Editing a minibinder against a mycobacterial kinase

An arginine stands on a strand at the target site, near leucines, valines, a short alanine- and glycine-rich helix and several glutamates. The target is a Mycobacterium serine/threonine protein kinase, possibly just one domain, and the binder has 85 residues. Every structure and outcome here is computed; nothing has been measured.

Target: MVAVAACGGAAVLSSTANSAAAPSGKLMEMLPPGFSSANCVEKQASGPAVERVTCDQNSDTSGPSYALFLLYANSSDLASEFKTGPAAGGYKVSSTCPGGKGSPADWSEGSSQTAGQVECAVSSEGYPTVIWSDTSKLRVGVLEGKGQTIDSLFKWWSEKA

Starting binder: QEALERSKREFLEAIREEAREVGGPGDEELLEELESKLEEADEEELEKAMREFAAWLFWSGGRSAERQRGFIRRLLEEIEEAARQ

Modelled complex:
Amino acid sequence: MVAVAACGGAAVLSSTANSAAAPSGKLMEMLPPGFSSANCVEKQASGPAVERVTCDQNSDTSGPSYALFLLYANSSDLASEFKTGPAAGGYKVSSTCPGGKGSPADWSEGSSQTAGQVECAVSSEGYPTVIWSDTSKLRVGVLEGKGQTIDSLFKWWSEKA
Amino acid sequence: QEALERSKREFLEAIREEAREVGGPGDEELLEELESKLEEADEEELEKAMREFAAWLFWSGGRSAERQRGFIRRLLEEIEEAARQ
């Protein structure tokens, strides 16, 4: 990165211009309603994730109280991380979602083609949680609803995300 | 053995450092209990705990002492459950 570019050596620790087409903001530009740079922060990504964004309370006070978004480079990494990451991160994934739906279950956006999977879970603090993948965006999202029911959070997800 | 004990100390220090970042002294009793349980851990158990900590920080943690206490309690429950197996 900086040192490898050897671009003047001495500038490696300075506020030299980032080469930084890198900081992205692809992920920040694809967030659901009520999440933006006003309540979300880009974080350092690691492992297979190429971008990571965390968000505080949605601008709708009845919406999610926390969100995490992860961007991946390809659908294989996306699928693998959706399958194993939440449990490793301390979420307890439920076998069902509201309305008698399974968890995880396929979801689609106005077409018959599957857009990804969605699952319901509980955070380590006991908060309702919805986690989903979106294959065309190469994105995983996590929503927590402190003080909500899973019914309310899943409805928000289905209507807004 | 020496490498294992070093890894235990590094793991506990990483957890203590996160506790300092989220609100100063966390729940010291809980941290001491974790330290005690880790003294008995083998390399496989420690590696599992370290992976769980890293994943927890990445996916859900690092924002409050409350969240850290929740993680540590879950880790202790897992260690105790494994010991009964």

Each design edits the reference, the best binder so far, and is compared with it. Edits always refer to binder residues.

1. Q: Are R63H and R67Y predicted to strengthen binding?

A: No, they weaken it. In the reference, loop residue R63 rests on target Y66, and R67 in helix 4 forms salt bridges with target E125 and E144. The variant cannot be placed reliably. Losing positive charge near these glutamates is a plausible cause, though the edits are not separated.

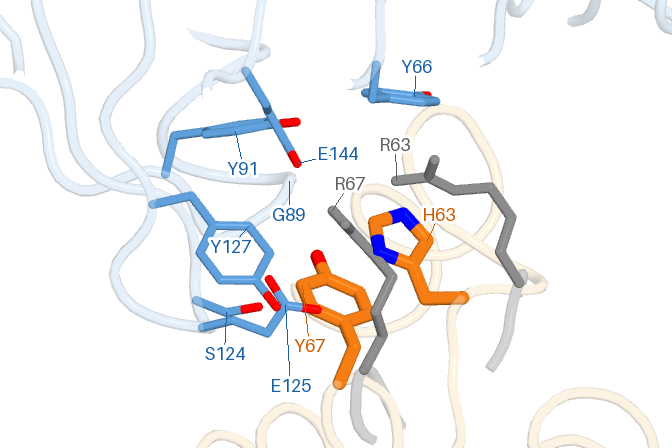
R63H and R67Y, overlaid on the earlier pose near target Y66, E125 and E144, with old side chains gray, new ones orange and target residues blue. In every panel, a dashed line is a polar contact in that particular model; only those that persist from model to model count as bonds in the text.

2. Q: Is the W59Y variant expected to bind less well than the reference?

A: Yes, less well. W59, in helix 3, lies against target L68, L70, G85, P86, G89, V140 and V142. The variant's pose is uncertain, but a smaller, hydroxyl-bearing ring probably fills this greasy hollow poorly.

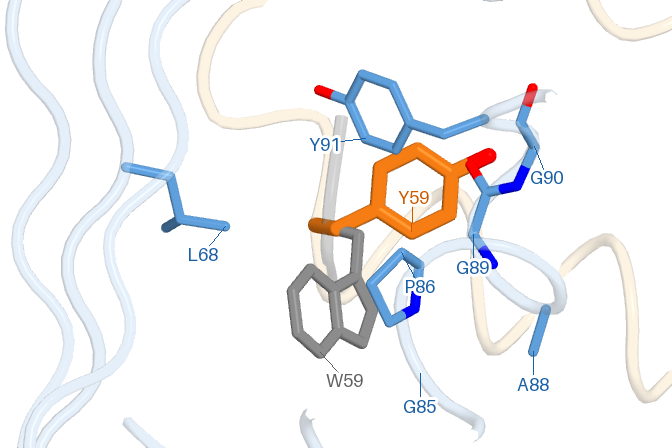
W59Y, overlaid on the earlier pose near target L68, G85, P86 and G89.

3. Q: How does E66D affect predicted binding?

A: It is about unchanged. E66, in helix 4, only grazes target E125 and Y127. Aspartate keeps the charge and probably has little contact to lose, although the variant has no dependable pose.

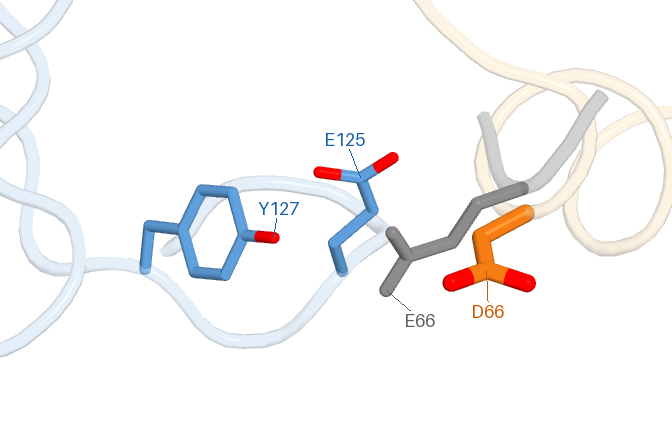
E66D with target E125 and Y127.

4. Q: Should A55N give a stronger modelled interaction?

A: No, about the same. Alanine and asparagine both lean on target A88 from helix 3, and the added amide finds no hydrogen-bond partner on the target.

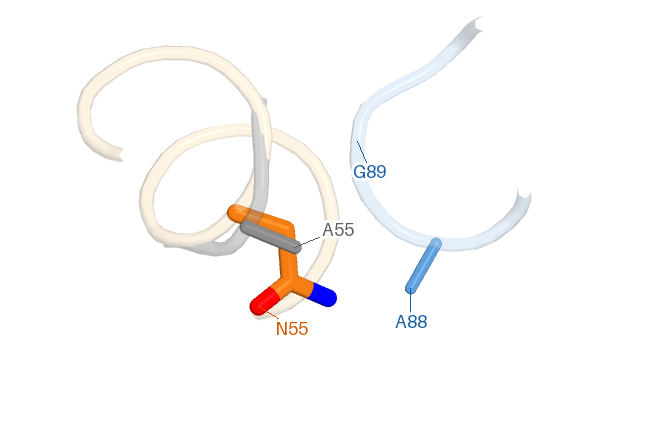
A55N with target A88 and G89.

5. Q: Do E52R and S60A lower predicted binding?

A: No, it roughly holds. Binder E52, in helix 3, brushes target A88, while loop residue S60 hydrogen-bonds to the backbone of target G89 and touches target Y91. Alanine has no hydroxyl, so that bond may be dispensable, but the pose is unresolved and the edits could offset each other.

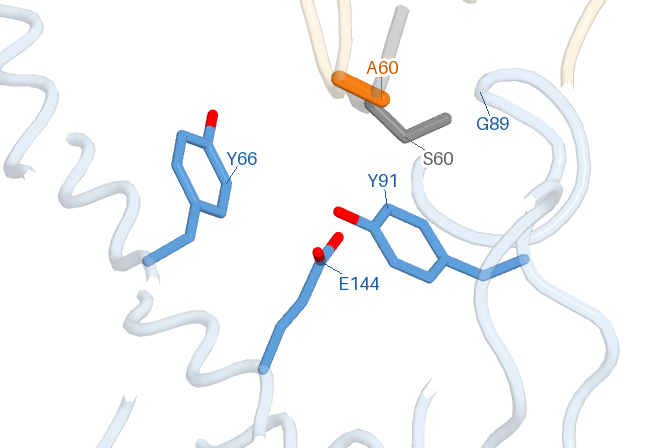
S60A with target Y66, G89 and Y91.

6. Q: What is the computed effect of A19L with R74E?

A: Unfavourable: binding suffers. A19, in helix 1, has no lasting target contact, whereas R74, in helix 4, rests on target G90. No trustworthy pose emerges. The charge reversal at the interface is the likelier cause, but A19L may contribute.

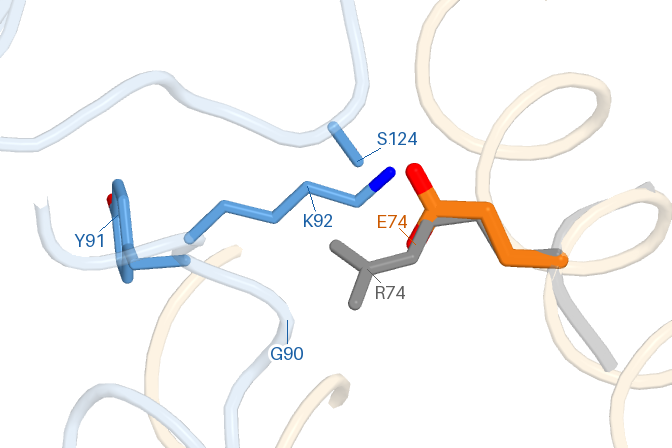
R74E, overlaid on the earlier pose near target G90, Y91 and K92.

7. Q: Are A55W and R67K expected to tighten binding?

A: No, they loosen it, and the pose is uncertain. Tryptophan could crowd target A88, which A55 touches. Lysine keeps the charge of R67 but lacks the broad guanidinium group that bridges target E125 and E144. Either edit could be responsible.

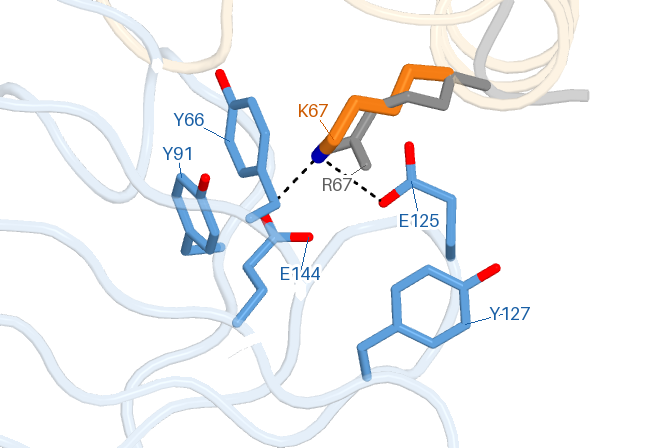
R67K with target Y91, E125 and E144.

8. Q: Is the variant with E66K and G70D predicted to bind less well?

A: No, it binds far better and becomes the reference. In helix 4, E66 scarcely met the target and G70 had no steady contact. Now K66 packs against target S124 and D70 hydrogen-bonds to it. Lysine may also suit the nearby target E125 better than another acid does. The binder shifts: W56 gains target G89, F58 gains target A49, W59 trades target G89 for E81, and A55 loosens from target A88. The two edits share the credit.

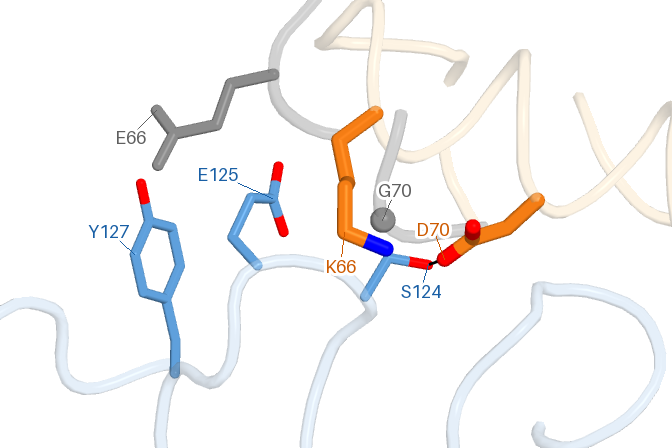
E66K and G70D with target S124, E125 and Y127.

9. Q: What does R67G do to modelled binding?

A: It weakens it. Glycine forfeits the salt bridges to target E125 and E144. As the binder shifts, D70 loses its bond to target S124, and K66 swaps packing there for a backbone hydrogen bond. This single edit shows that the arginine itself matters, probably through those salt bridges.

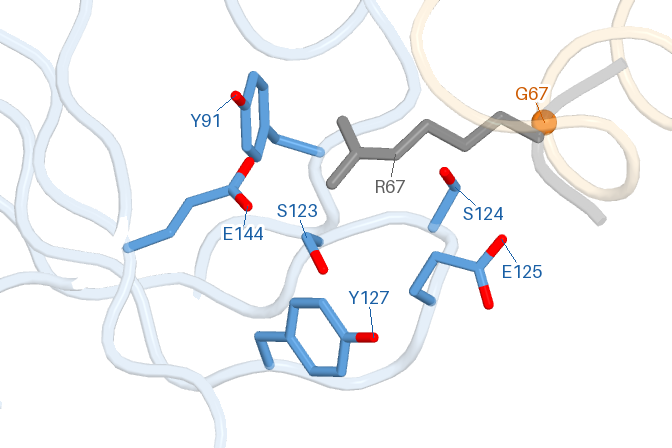
R67G with target S124, E125 and E144.

10. Q: Are G61Q and S64Y computed to improve binding?

A: No, it becomes far weaker, with no reliable pose. Both positions lie in the loop between helices 3 and 4, where G61 skims target R52 and S64 hydrogen-bonds to target E125. Larger side chains may distort the turn or crowd the target.

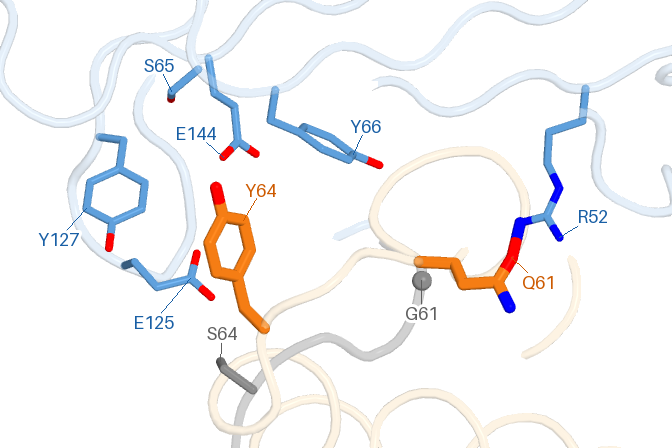
G61Q and S64Y with target R52, Y66 and E125.

11. Q: Do E21L and R67Q reduce predicted binding?

A: Yes, greatly. In helix 1, L21 loses the hydrogen bond from E21 to the backbone of target M1. Neutral Q67 cannot form the salt bridges to target E125 and E144, and D70 lets go of target S124. The shifted binder gains contacts, including a hydrogen bond from W59 to target E81, but these apparently fall short.

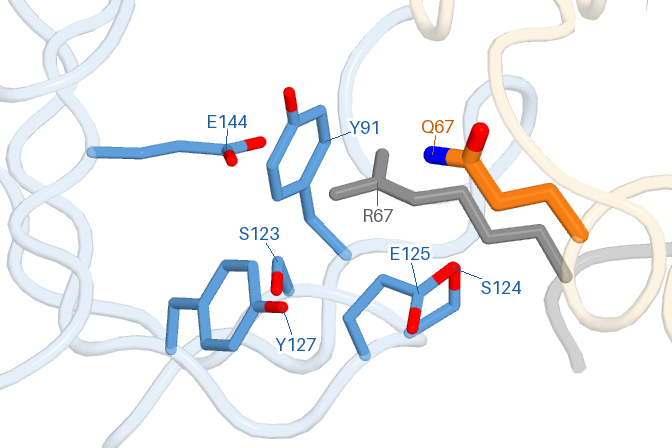
R67Q with target S124, E125 and E144.

12. Q: What is the expected effect of A14L with S64T?

A: Binding declines. Position 14, in helix 1, holds no steady target contact either way. T64 loses serine's hydrogen bond to target E125, perhaps because its extra methyl misaligns the hydroxyl. The pose moves, with K66 leaving target S124 and W59 bonding to target E81. A14L could also act through the fold.

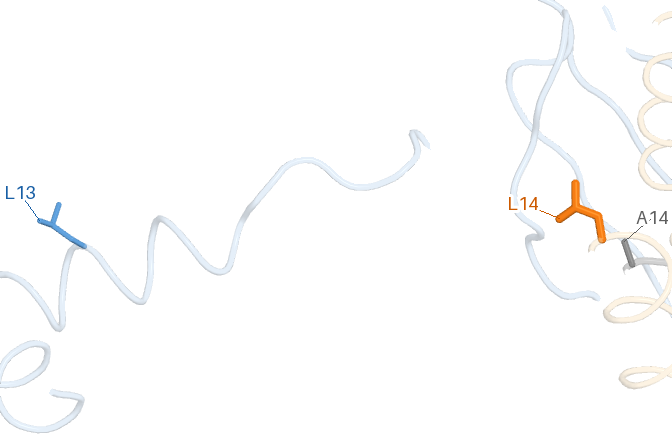
A14L with target L13.

13. Q: Will R51M and R67K strengthen binding in the prediction?

A: No, they weaken it sharply, and the binder cannot be placed with confidence. R51, in helix 3, has no regular target partner, whereas R67 pairs with target E125 and E144. Lysine again seems a poor stand-in, although neither design tests it alone.

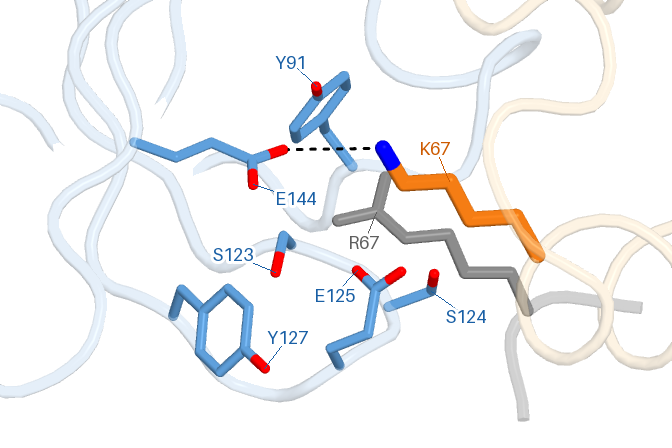
R67K with target S124, E125 and E144.

14. Q: Is the R74A variant modelled as a weaker binder?

A: Yes, far weaker, and its pose is doubtful. In this reference, R74 hydrogen-bonds to the backbone of target A87 and A88 and packs on the latter. Arginine probably caps the exposed carbonyls at the end of that helix, which alanine cannot do.

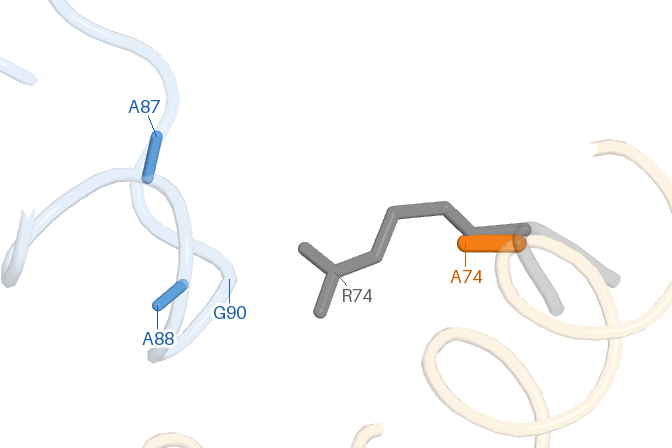
R74A with target A87, A88 and G90.

15. Q: How does F58Q change computed binding?

A: It improves it, and the edit is kept. F58, in helix 3, packed against target A45, S46, A49, R52 and L70. Q58 retains the L70 contact and the backbone bond to target R52, and adds hydrogen bonds to the side chain and backbone of target S46. This edge seems to reward polar pairing. In the shifted pose, W59 bonds to target E81 and S60 to the backbone of target G89, while D70 releases target S124.

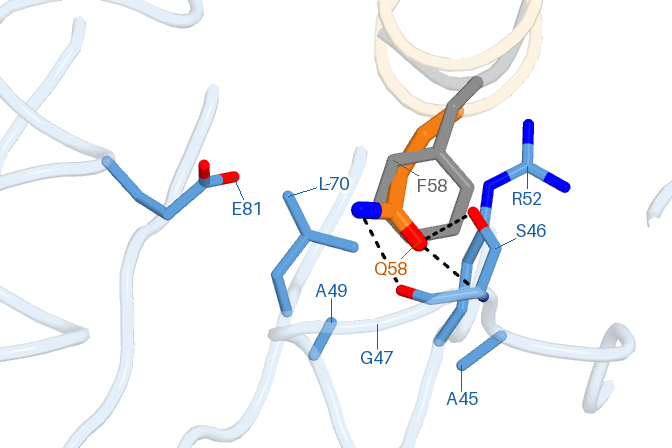
F58Q with target S46, R52 and L70.

16. Q: Are A55P and L57I predicted to give a firmer hold?

A: No, a weaker one. Position 55 still grazes target A88, and position 57 keeps its backbone bond to target R52, but S60 switches from target G89 to target Y66. Proline and branched isoleucine may strain helix 3; the contacts alone explain little.

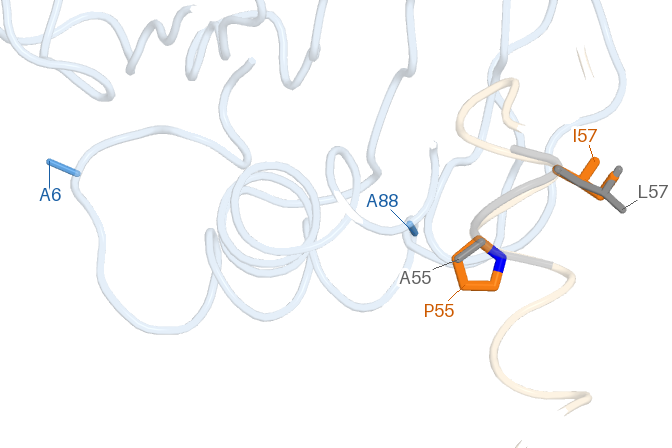
A55P and L57I with target A6 and A88.

17. Q: Is binding expected to fall with F11L and W56F?

A: No, it rises, and both edits join the reference. Position 11, in helix 1, has no steady target contact before or after. In helix 3, W56 packed on target G89, whereas F56 only brushes target A88 and G89. The contacts do not explain the gain; better packing within the binder is one possibility.

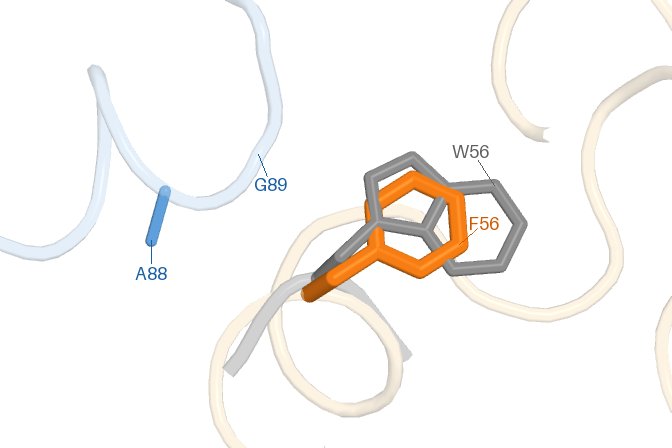
W56F with target A88 and G89.

18. Q: What is the predicted effect of E18T with E21R?

A: Unfavourable: binding drops. Neither helix 1 position steadily touches the target before or after, yet S60 loses its bond to target G89 and K66 its packing on target E125. The cause is unclear and presumably indirect.

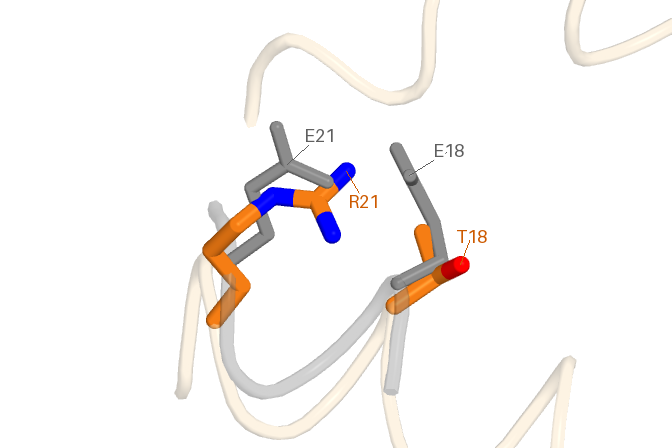
E18T and E21R, with the old binder overlaid on the new pose and no target residue near enough to draw.

The best binder is design 17, carrying F11L, W56F, F58Q, E66K and G70D. It is predicted to bind far better than the start, with a confidently modelled interface.

Final binder: QEALERSKRELLEAIREEAREVGGPGDEELLEELESKLEEADEEELEKAMREFAAFLQWSGGRSAKRQRDFIRRLLEEIEEAARQ

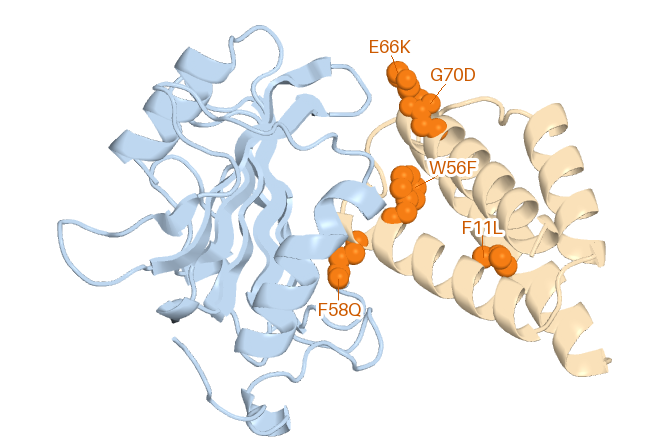
The final complex, with the target pale blue, the binder pale orange and side chains that differ from the start as orange spheres.

What does this target want? The predictions favor tryptophan at binder position 59, filling the hollow around target L70, P86, V140 and V142. Beside it, they favor glutamine at 58 to pair with target S46, while the backbone at 57 and 58 bonds to target R52.

They also favor arginine at 67 for target E125 and E144, and at 74 for the backbone of target A87 and A88. The connecting loop fares best with G61, R63 and S64, though each is edited only alongside another position. K66 and D70 help as a pair, but only K66 keeps a steady target contact in the final pose.

The models argue against replacing R67 or R74, putting tyrosine at 59, or enlarging the small loop residues at 61 and 64. Even positions away from the interface can affect predicted binding.